User: The target is molybdopterin synthase catalytic subunit 2 from Actinomycetes.

Target sequence: MTLVLRAAVTDQPISLADHEELVSHESAGAIVGFVGTIRNHDGGRQVTRLEYSAHPTAAQVLAEVVAEVAEQSSGVRAVAASHRIGVLQIGEAALVAAVAADHRRAAFATCAQLVDTIKERLPVWKHQFFDDGSDEWVGSA

Starting binder: QDKILKEIKKLFKELEEAAAKFTGVDELEKILEESKKLFNRVKEEVKGNPKRAKSFEKFMKSYIDFSEKYIERQREKEEKKKQ

Predicted starting complex, target first:
């Protein structure tokens, strides 16, 4: 039985270290974490900032995705994930996930599935701003 | 133009506030209809910039498509619980 310890959509800074600490357990032999950060370029242009917007259902969808991945997991003790919304600076974390499992293979597999499923199903959208003064909505849910 | 960006930011802030009040599919349908009105206003404001308008239109369609699919699934769940 895999514990879901966090599934949050928040306009506050998020931390991989906090999520890794949250899922830690004396019986877990492995912890795997993921950080999706804001890069300083896209399509050959310099990105100066990025804004994430979320559908009204985003928190509920994230909770459903994390619970489904947890239910499908094997050898996993706990999972946690957060997606940040609002204005993000270059280098800040947009998505954080952490998985604690009995062994490393289950931790890696579940973390990859969790991140991939979140990116596929979470209804969030990016609005990127570039150093030439232009802006674009990019990336779809 | 900063005016257009301010309207877009206001739209997303209103959607975030609505998410905190989300209580069911009927409320989500109301939010979607208000969102369509706001999207149409932004669409008119950005139409003079084809690249910007194209990227906004893709976003708008994605949002609406997601919303309609989600609403349909919630309606189906409600119909199964009605006895």
């Amino acid at each position: 039985m895999t514990l879901v310890l966090r599934a949050a959509v928040t306009d506050q800074p998020i931390s991989l270290a906090d999520h890794e600490e949250l899922v830690s357990h004396e019986s877990a032999g492995a912890i795997v974490g993921f950080v999706g950060t804001i890069r300083n370029h896209d399509g050959g242009r310099q990105v100066t900032r990025l804004e994430y917007s979320a559908h009204p259902t985003a928190a509920q969808v994230l909770a459903e995705v994390v619970a489904e991945v947890a239910e499908q997991s094997s050898g996993v003790r706990a999972v946690a994930a957060s997606h940040r919304i609002g204005v993000l600076q270059i280098g800040e974390a947009a998505l954080v996930a952490a998985v604690a499992a009995d062994h490393r293979r289950a931790a890696f597999a579940t973390c990859a599935q969790l991140v991939d499923t979140i990116k596929e199903r979470l209804p969030v959208w990016k609005h990127q701003f570039f150093d030439d003064g232009s802006d674009e909505w990019v990336g779809s849910a | 133009q900063d005016k257009i960006l301010k309207e877009i930011k206001k739209l997303f802030k209103e959607l975030e506030e609505a998410a905190a009040k989300f209580t069911g599919v009927d409320e989500l349908e109301k939010i979607l209809e208000e969102s369509k009105k706001l999207f149409n206003r932004v669409k008119e404001e950005v139409k003079g910039n084809p690249k910007r308008a194209k990227s906004f239109e893709k976003f708008m369609k994605s949002y609406i498509d997601f919303s309609e699919k989600y609403i349909e699934r919630q309606r189906e769940k409600e119909e199964k619980k009605k006895q």

Reply: Every structure and binding effect here is computed, not measured.

User: The first trial mutates the binder with Glu16Ala, Glu17Leu, Arg41Lys and Phe66Tyr. Glu16 grazes target Ile85, Glu17 and Arg41 have no stable partner, and Phe66, in helix 3, meets target His55 and Pro123. What happens?

Reply: Predicted binding is improved, and this design becomes the parent. In helix 1, Ala16 fits against target Ala54, and Leu17 covers target Thr10, Asp11 and Ile85. Tyr66 adds contact with target Trp125 and a hydrogen bond to Thr57, while Lys41 makes no lasting contact. New nonpolar packing and the hydroxyl may both contribute, though neither is isolated.

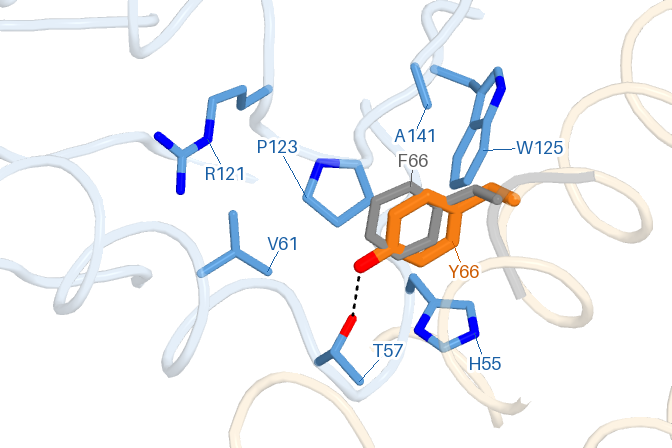
Phe66Tyr near target His55, Thr57, Pro123 and Trp125, with the old side chain gray, the new one orange and target residues blue. Dashes in these pictures mark polar contacts in a single prediction; the text goes by what most predictions agree on, which may be fewer bonds.

User: What about Ala16Ser, Arg52Tyr, Ser62Ala and Ser67Thr? Ala16 touches target Ala54. In helix 3, Arg52 forms a salt bridge with target Asp135, and the serines hydrogen-bond to target Trp125 and His55, respectively.

Reply: This is a large predicted loss. Thr67 keeps its bond, but Ser16 loses contact, Tyr52 cannot form the salt bridge, and Ala62 lacks a hydroxyl. These missing interactions probably add up.

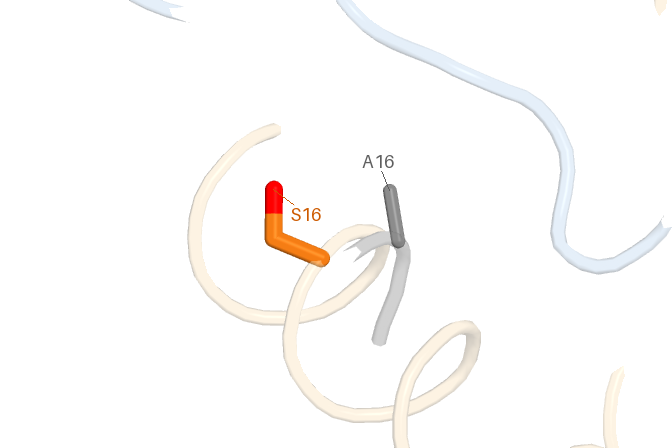
Ala16Ser, with the old binder overlaid on the new pose and no target residue near enough to draw.

User: Next come Lys9Tyr, Lys13Arg and Phe59Leu. In helix 1, Lys9 pairs with target Glu51 and hydrogen-bonds to His127, while Lys13 pairs with target Asp11 and touches Ile85. Phe59, in helix 3, lies against target Trp125 and Trp137.

Reply: The trial underperforms badly in silico. Tyr9 hydrogen-bonds to target His127 and Trp137 but has no charge, and Arg13 takes over the Glu51 salt bridge, leaving Asp11. Leu59 reaches both tryptophans, though perhaps less snugly than an aromatic ring.

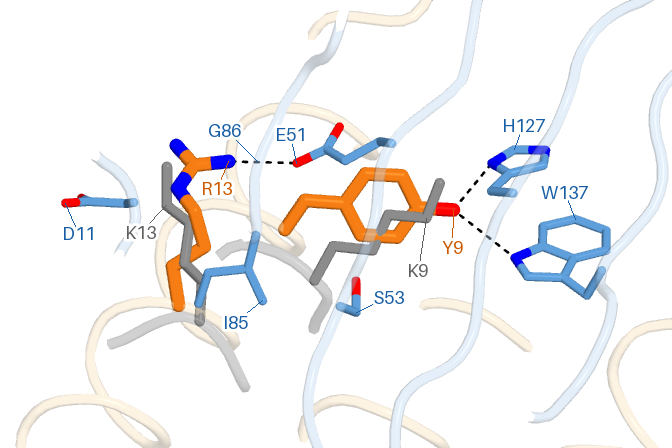
Lys9Tyr and Lys13Arg near target Asp11, Glu51, His127 and Trp137.

User: And Lys9Asn, Phe22Thr, Ser55Phe and Tyr70Gln? Lys9 holds target Glu51 and His127, and loop residue Phe22 brushes target Gln60. In helix 3, Ser55 hydrogen-bonds to the target's Trp137 backbone, while Tyr70 touches target Thr57 and bonds to Gln60.

Reply: Predicted binding is sharply reduced. Asn9 retains a hydrogen bond to Glu51 without the charge pairing, and Thr22 loses contact. Phe55 gives up the backbone bond, and Gln70 only skims Thr57. The lost polar anchors are a plausible cause.

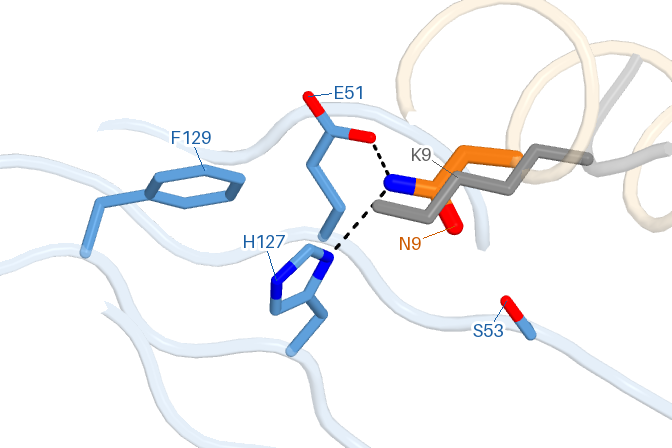
Lys9Asn near target Glu51 and His127.

User: How do Ser62Thr, Tyr63Val and Ser67Leu fare? All sit in helix 3, where Ser62 bonds to target Trp125, Ser67 bonds to target His55, and Tyr63 touches both.

Reply: They are expected to hurt greatly. No reliable bound arrangement emerges, so contacts cannot explain the result. Removing a ring and enlarging two small residues may spoil the fit.

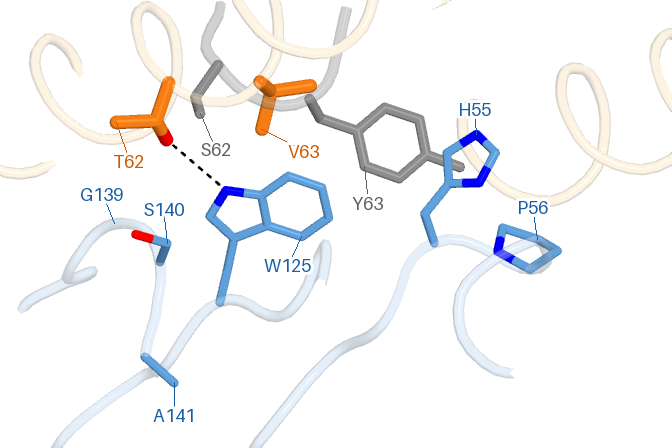
Ser62Thr and Tyr63Val near target His55 and Trp125.

User: Consider Ala16Gly, Tyr63Phe, Tyr66Phe and Tyr70Leu. Ala16 meets target Ala54, Tyr63 meets target His55 and Trp125, and Tyr66 and Tyr70 bond to target Thr57 and Gln60, respectively.

Reply: These mutations are predicted to diminish binding. Phe63 keeps its partners and adds target Pro56, but Phe66 and Leu70 lose their hydrogen bonds. Gly16 makes only faint contacts and may also loosen helix 1.

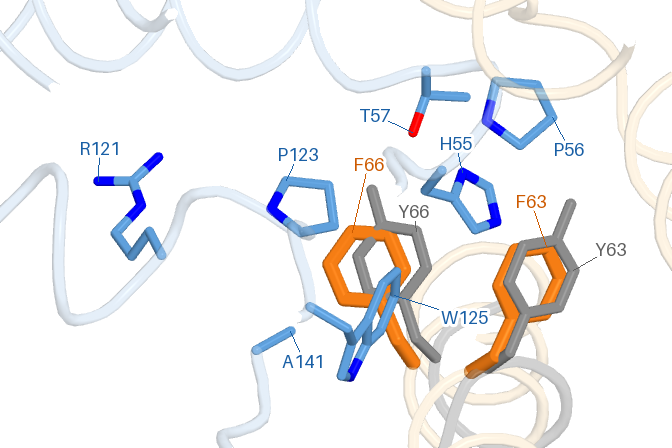
Tyr66Phe and Tyr63Phe near target His55, Pro56, Thr57 and Trp125.

User: What of Leu5Lys, Leu15Val, Ile31His and Tyr66Phe? Leu5, in helix 1, touches target Trp137. Leu15 rests on target Pro56, which Ile31 grazes from helix 2, and Tyr66 bonds to target Thr57.

Reply: The predicted loss is large. Val15 and His31 both reach Pro56, but Lys5 leaves Trp137, and Phe66 loses Thr57 and Trp125. Binder Lys9 also releases target His127, suggesting that helix 1 sits less securely.

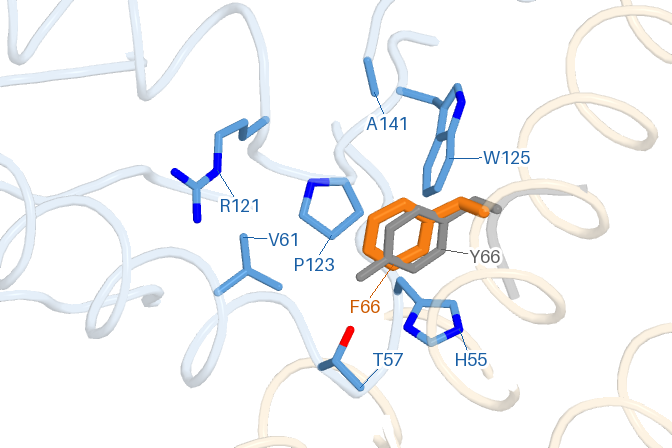
Tyr66Phe near target His55, Thr57, Pro123 and Trp125.

User: Suppose we take Lys9Asn, Lys13Trp, Leu15His and Ser67Thr. The lysines pair with target Glu51 and Asp11, Leu15 touches target Pro56, and Ser67 bonds to target His55.

Reply: That design underperforms in silico. Asn9 hydrogen-bonds to target Glu51 and His127, Trp13 lies against target Asp11 and Gly86, and Thr67 keeps its bond. However, both salt bridges disappear and His15 scarcely reaches Pro56, which may outweigh what remains.

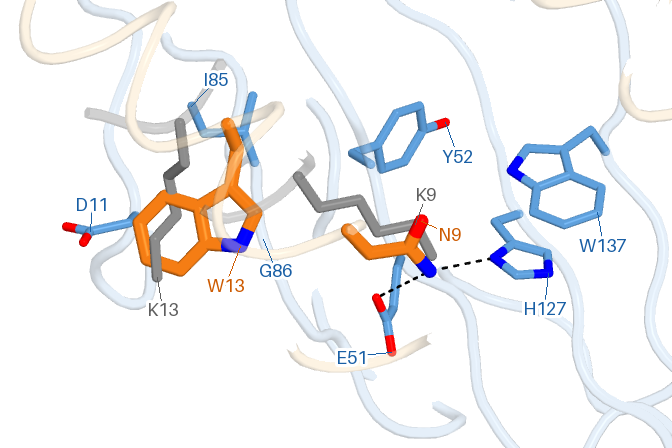
Lys9Asn and Lys13Trp near target Asp11, Glu51, Gly86 and His127.

User: How about Leu17Lys, Phe59Met and Tyr70Arg? Leu17 covers target Thr10, Asp11 and Ile85, Phe59 meets target Trp125 and Trp137, and Tyr70 bonds to target Gln60.

Reply: Predicted binding is reduced. Met59 keeps both tryptophans, but Lys17 finds no stable partner. Arg70 bonds to target Thr57 instead of Gln60, and binder Tyr66 loses its own Thr57 bond, possibly through competition.

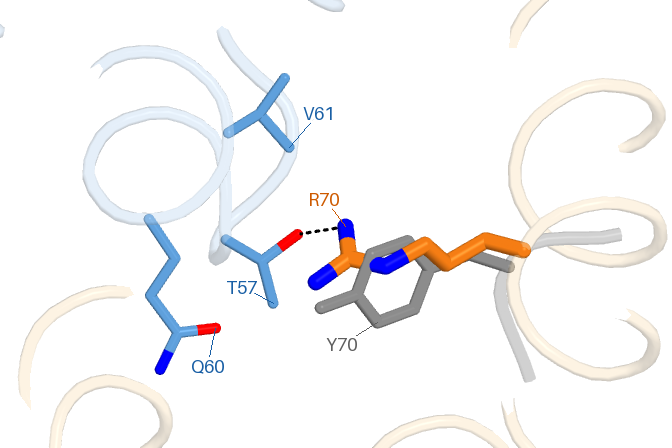
Tyr70Arg near target Thr57, Gln60 and Val61.

User: Now take Leu17Phe, Phe22Val, Arg52Leu and Tyr63Phe. On the target, Leu17 covers the Ile85 patch, Phe22 brushes Gln60, Arg52 pairs with Asp135, and Tyr63 meets His55 and Trp125.

Reply: The set is expected to hurt substantially. Phe63 preserves its contacts, but Phe17 and Val22 make no lasting ones, and Leu52 forfeits the salt bridge. Hydrophobicity alone seems insufficient at binder position 17.

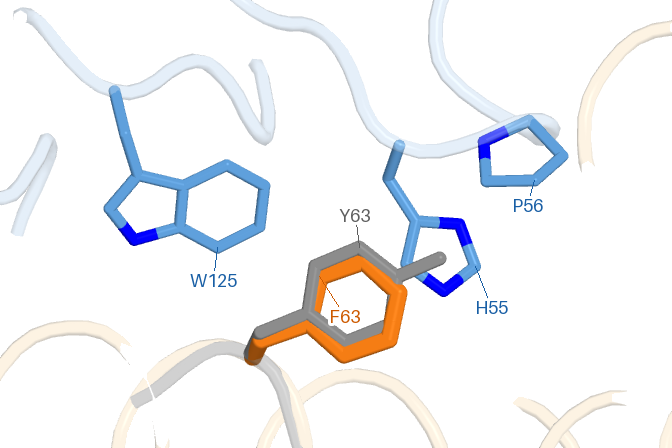
Tyr63Phe near target His55, Pro56 and Trp125.

User: What follows from Lys9Met, Phe12Met, Leu15Ala and Tyr66Pro? On the target, Lys9 pairs with Glu51, Phe12 grazes Ala54 from helix 1, Leu15 touches Pro56, and Tyr66 contacts His55, Thr57, Pro123 and Trp125.

Reply: Predicted binding falls steeply. Both methionines reach target Ser53, but Met9 makes no salt bridge and Ala15 hardly meets Pro56. Pro66 keeps only a faint His55 contact and probably distorts helix 3, since proline lacks a backbone NH.

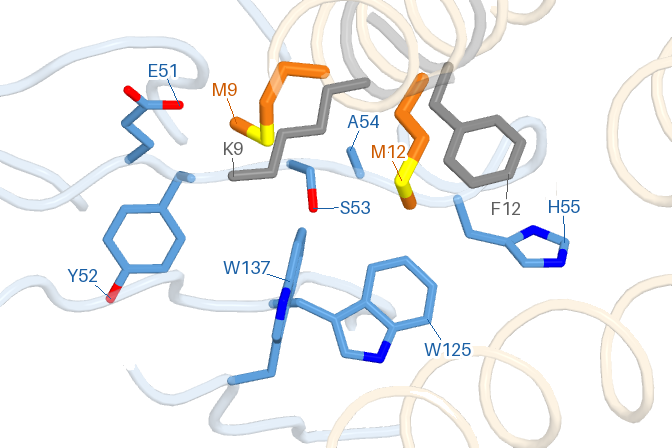
Lys9Met and Phe12Met near target Glu51, Ser53, Trp125 and Trp137.

User: And Lys13Leu, Phe22Pro and Thr23Val? Lys13 pairs with target Asp11 and touches Ile85. In the loop, Phe22 brushes target Gln60 and Thr23 has no stable partner.

Reply: This trial is predicted to boost binding and becomes the new parent. Leu13 keeps Ile85 while giving up the salt bridge, Pro22 settles against Gln60, and Val23 lightly touches target Pro56 and Gln60. Leucine may suit the nonpolar Ile85, and proline may stiffen the loop, but their shares cannot be separated.

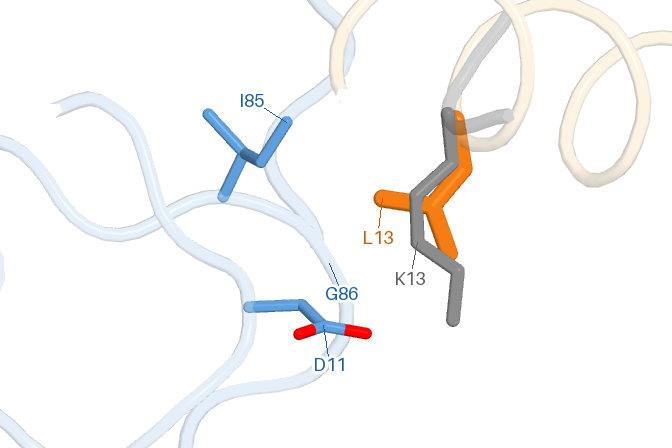
Lys13Leu near target Asp11, Ile85 and Gly86.

User: What about Ala16Gly, Pro22Ser, Val23Ile and Ser55Glu? On the target, Ala16 touches Ala54, Pro22 meets Gln60, Val23 grazes Pro56 and Gln60, and Ser55 lies against Glu136 while bonding to the Trp137 backbone.

Reply: The result is a predicted loss. Ile23 gains a backbone hydrogen bond to Gln60, but Gly16 and Ser22 make only weak contacts. Glu55 keeps the Trp137 bond yet puts a negative charge beside Glu136, which probably repels it.

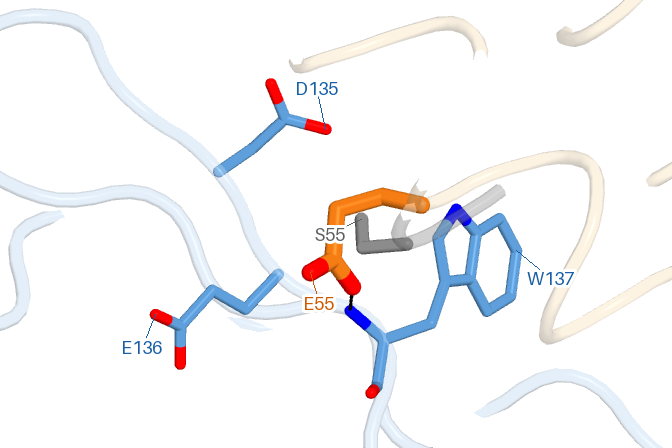
Ser55Glu near target Asp135, Glu136 and Trp137.

User: Next are Leu17Phe, Lys51Arg, Phe56Leu and Tyr66Phe. Leu17 covers the target's Ile85 patch. In helix 3, Lys51 sits near the like-charged target Arg45, Phe56 touches target Trp137, and Tyr66 bonds to target Thr57.

Reply: They underperform by a wide margin in silico. Leu56 still meets Trp137, and Arg51 leaves the like charges in place. Phe17 touches only target Asp11, and Phe66 again loses Thr57 and Trp125, making these two the likelier causes.

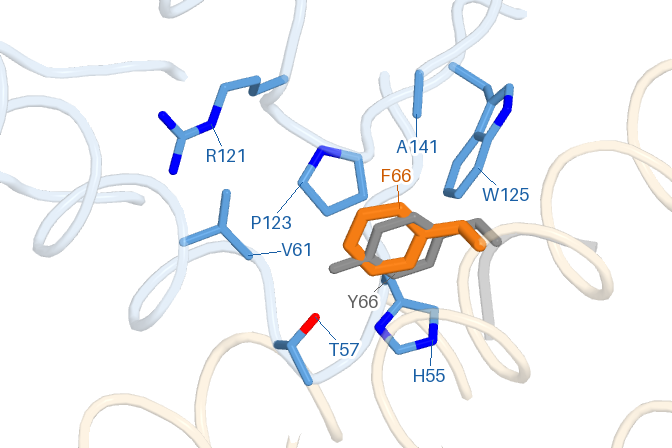
Tyr66Phe near target His55, Thr57, Pro123 and Trp125.

User: How do Phe12Tyr, Ala16Met and Leu17Ile do? Phe12 grazes target Ala54, Ala16 fits against it, and Leu17 covers target Thr10, Asp11 and Ile85.

Reply: Predicted binding is greatly reduced. Tyr12 reaches target Ser53 and Met16 spreads across target Ala54, His55 and Pro56, but Ile17 keeps only Asp11. Binder Leu5 and Leu15 lose their contacts too, so the added bulk may displace helix 1.

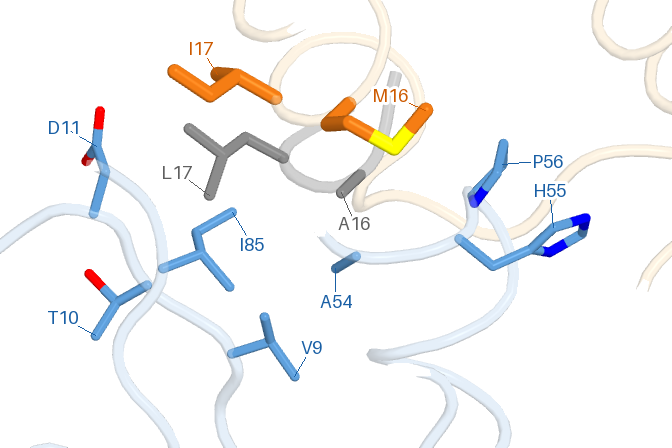
Ala16Met and Leu17Ile near target Asp11, Ala54, Pro56 and Ile85.

User: And Leu13Met, Tyr63Ile and Tyr66Trp? On the target, Leu13 touches Ile85, Tyr63 meets His55 and Trp125, and Tyr66 bonds to Thr57.

Reply: These are expected to hurt. Met13 keeps Ile85, but Ile63 loses His55. Trp66 adds target Val61 while losing the Thr57 bond, so a larger ring apparently does not make up for the losses.

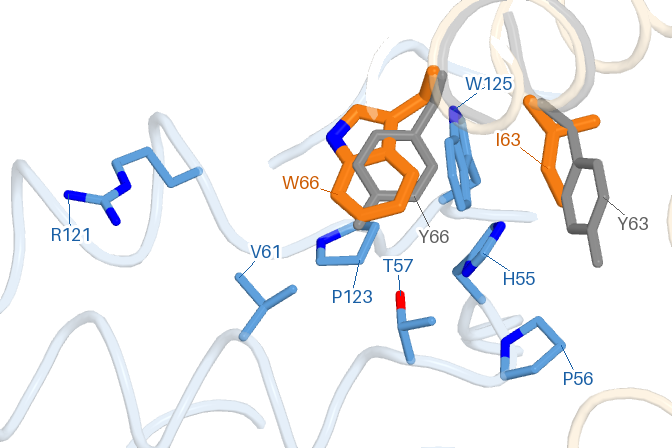
Tyr66Trp and Tyr63Ile near target His55, Thr57, Val61 and Trp125.

User: Which design is best overall, and what does this target want?

Reply: The best carries Lys13Leu, Glu16Ala, Glu17Leu, Phe22Pro, Thr23Val, Arg41Lys and Phe66Tyr. It far outperforms the start in silico, with a confidently predicted interface.

Final binder: QDKILKEIKKLFLELALAAAKPVGVDELEKILEESKKLFNKVKEEVKGNPKRAKSFEKFMKSYIDYSEKYIERQREKEEKKKQ

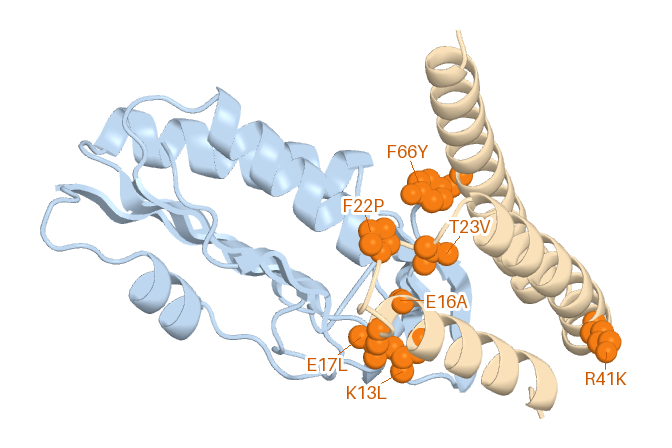
The whole final complex, with the target pale blue, the binder pale orange and side chains that differ from the start as orange spheres.

Every trial combines mutations, so individual preferences are inferences. In binder helix 1, the predictions favor a positive Lys9 for target Glu51 and His127, a small Ala16 against Ala54, and leucines at 5, 13, 15 and 17 for target Trp137, Pro56 and the Ile85 patch. In the loop, they favor Pro22 beside target Gln60.

In helix 3, they favor aromatic residues at 56, 59 and 63 against target Trp137, Trp125 and His55, and Arg52 opposite Asp135. Serines at 55, 62 and 67 supply compact hydrogen bonds, while Tyr66 and Tyr70 bond to target Thr57 and Gln60.

The predictions argue against removing those hydroxyls, neutralizing binder positions 9 or 52, putting glycine or bulk at 16, placing proline within helix 3, or setting an acid beside target Glu136.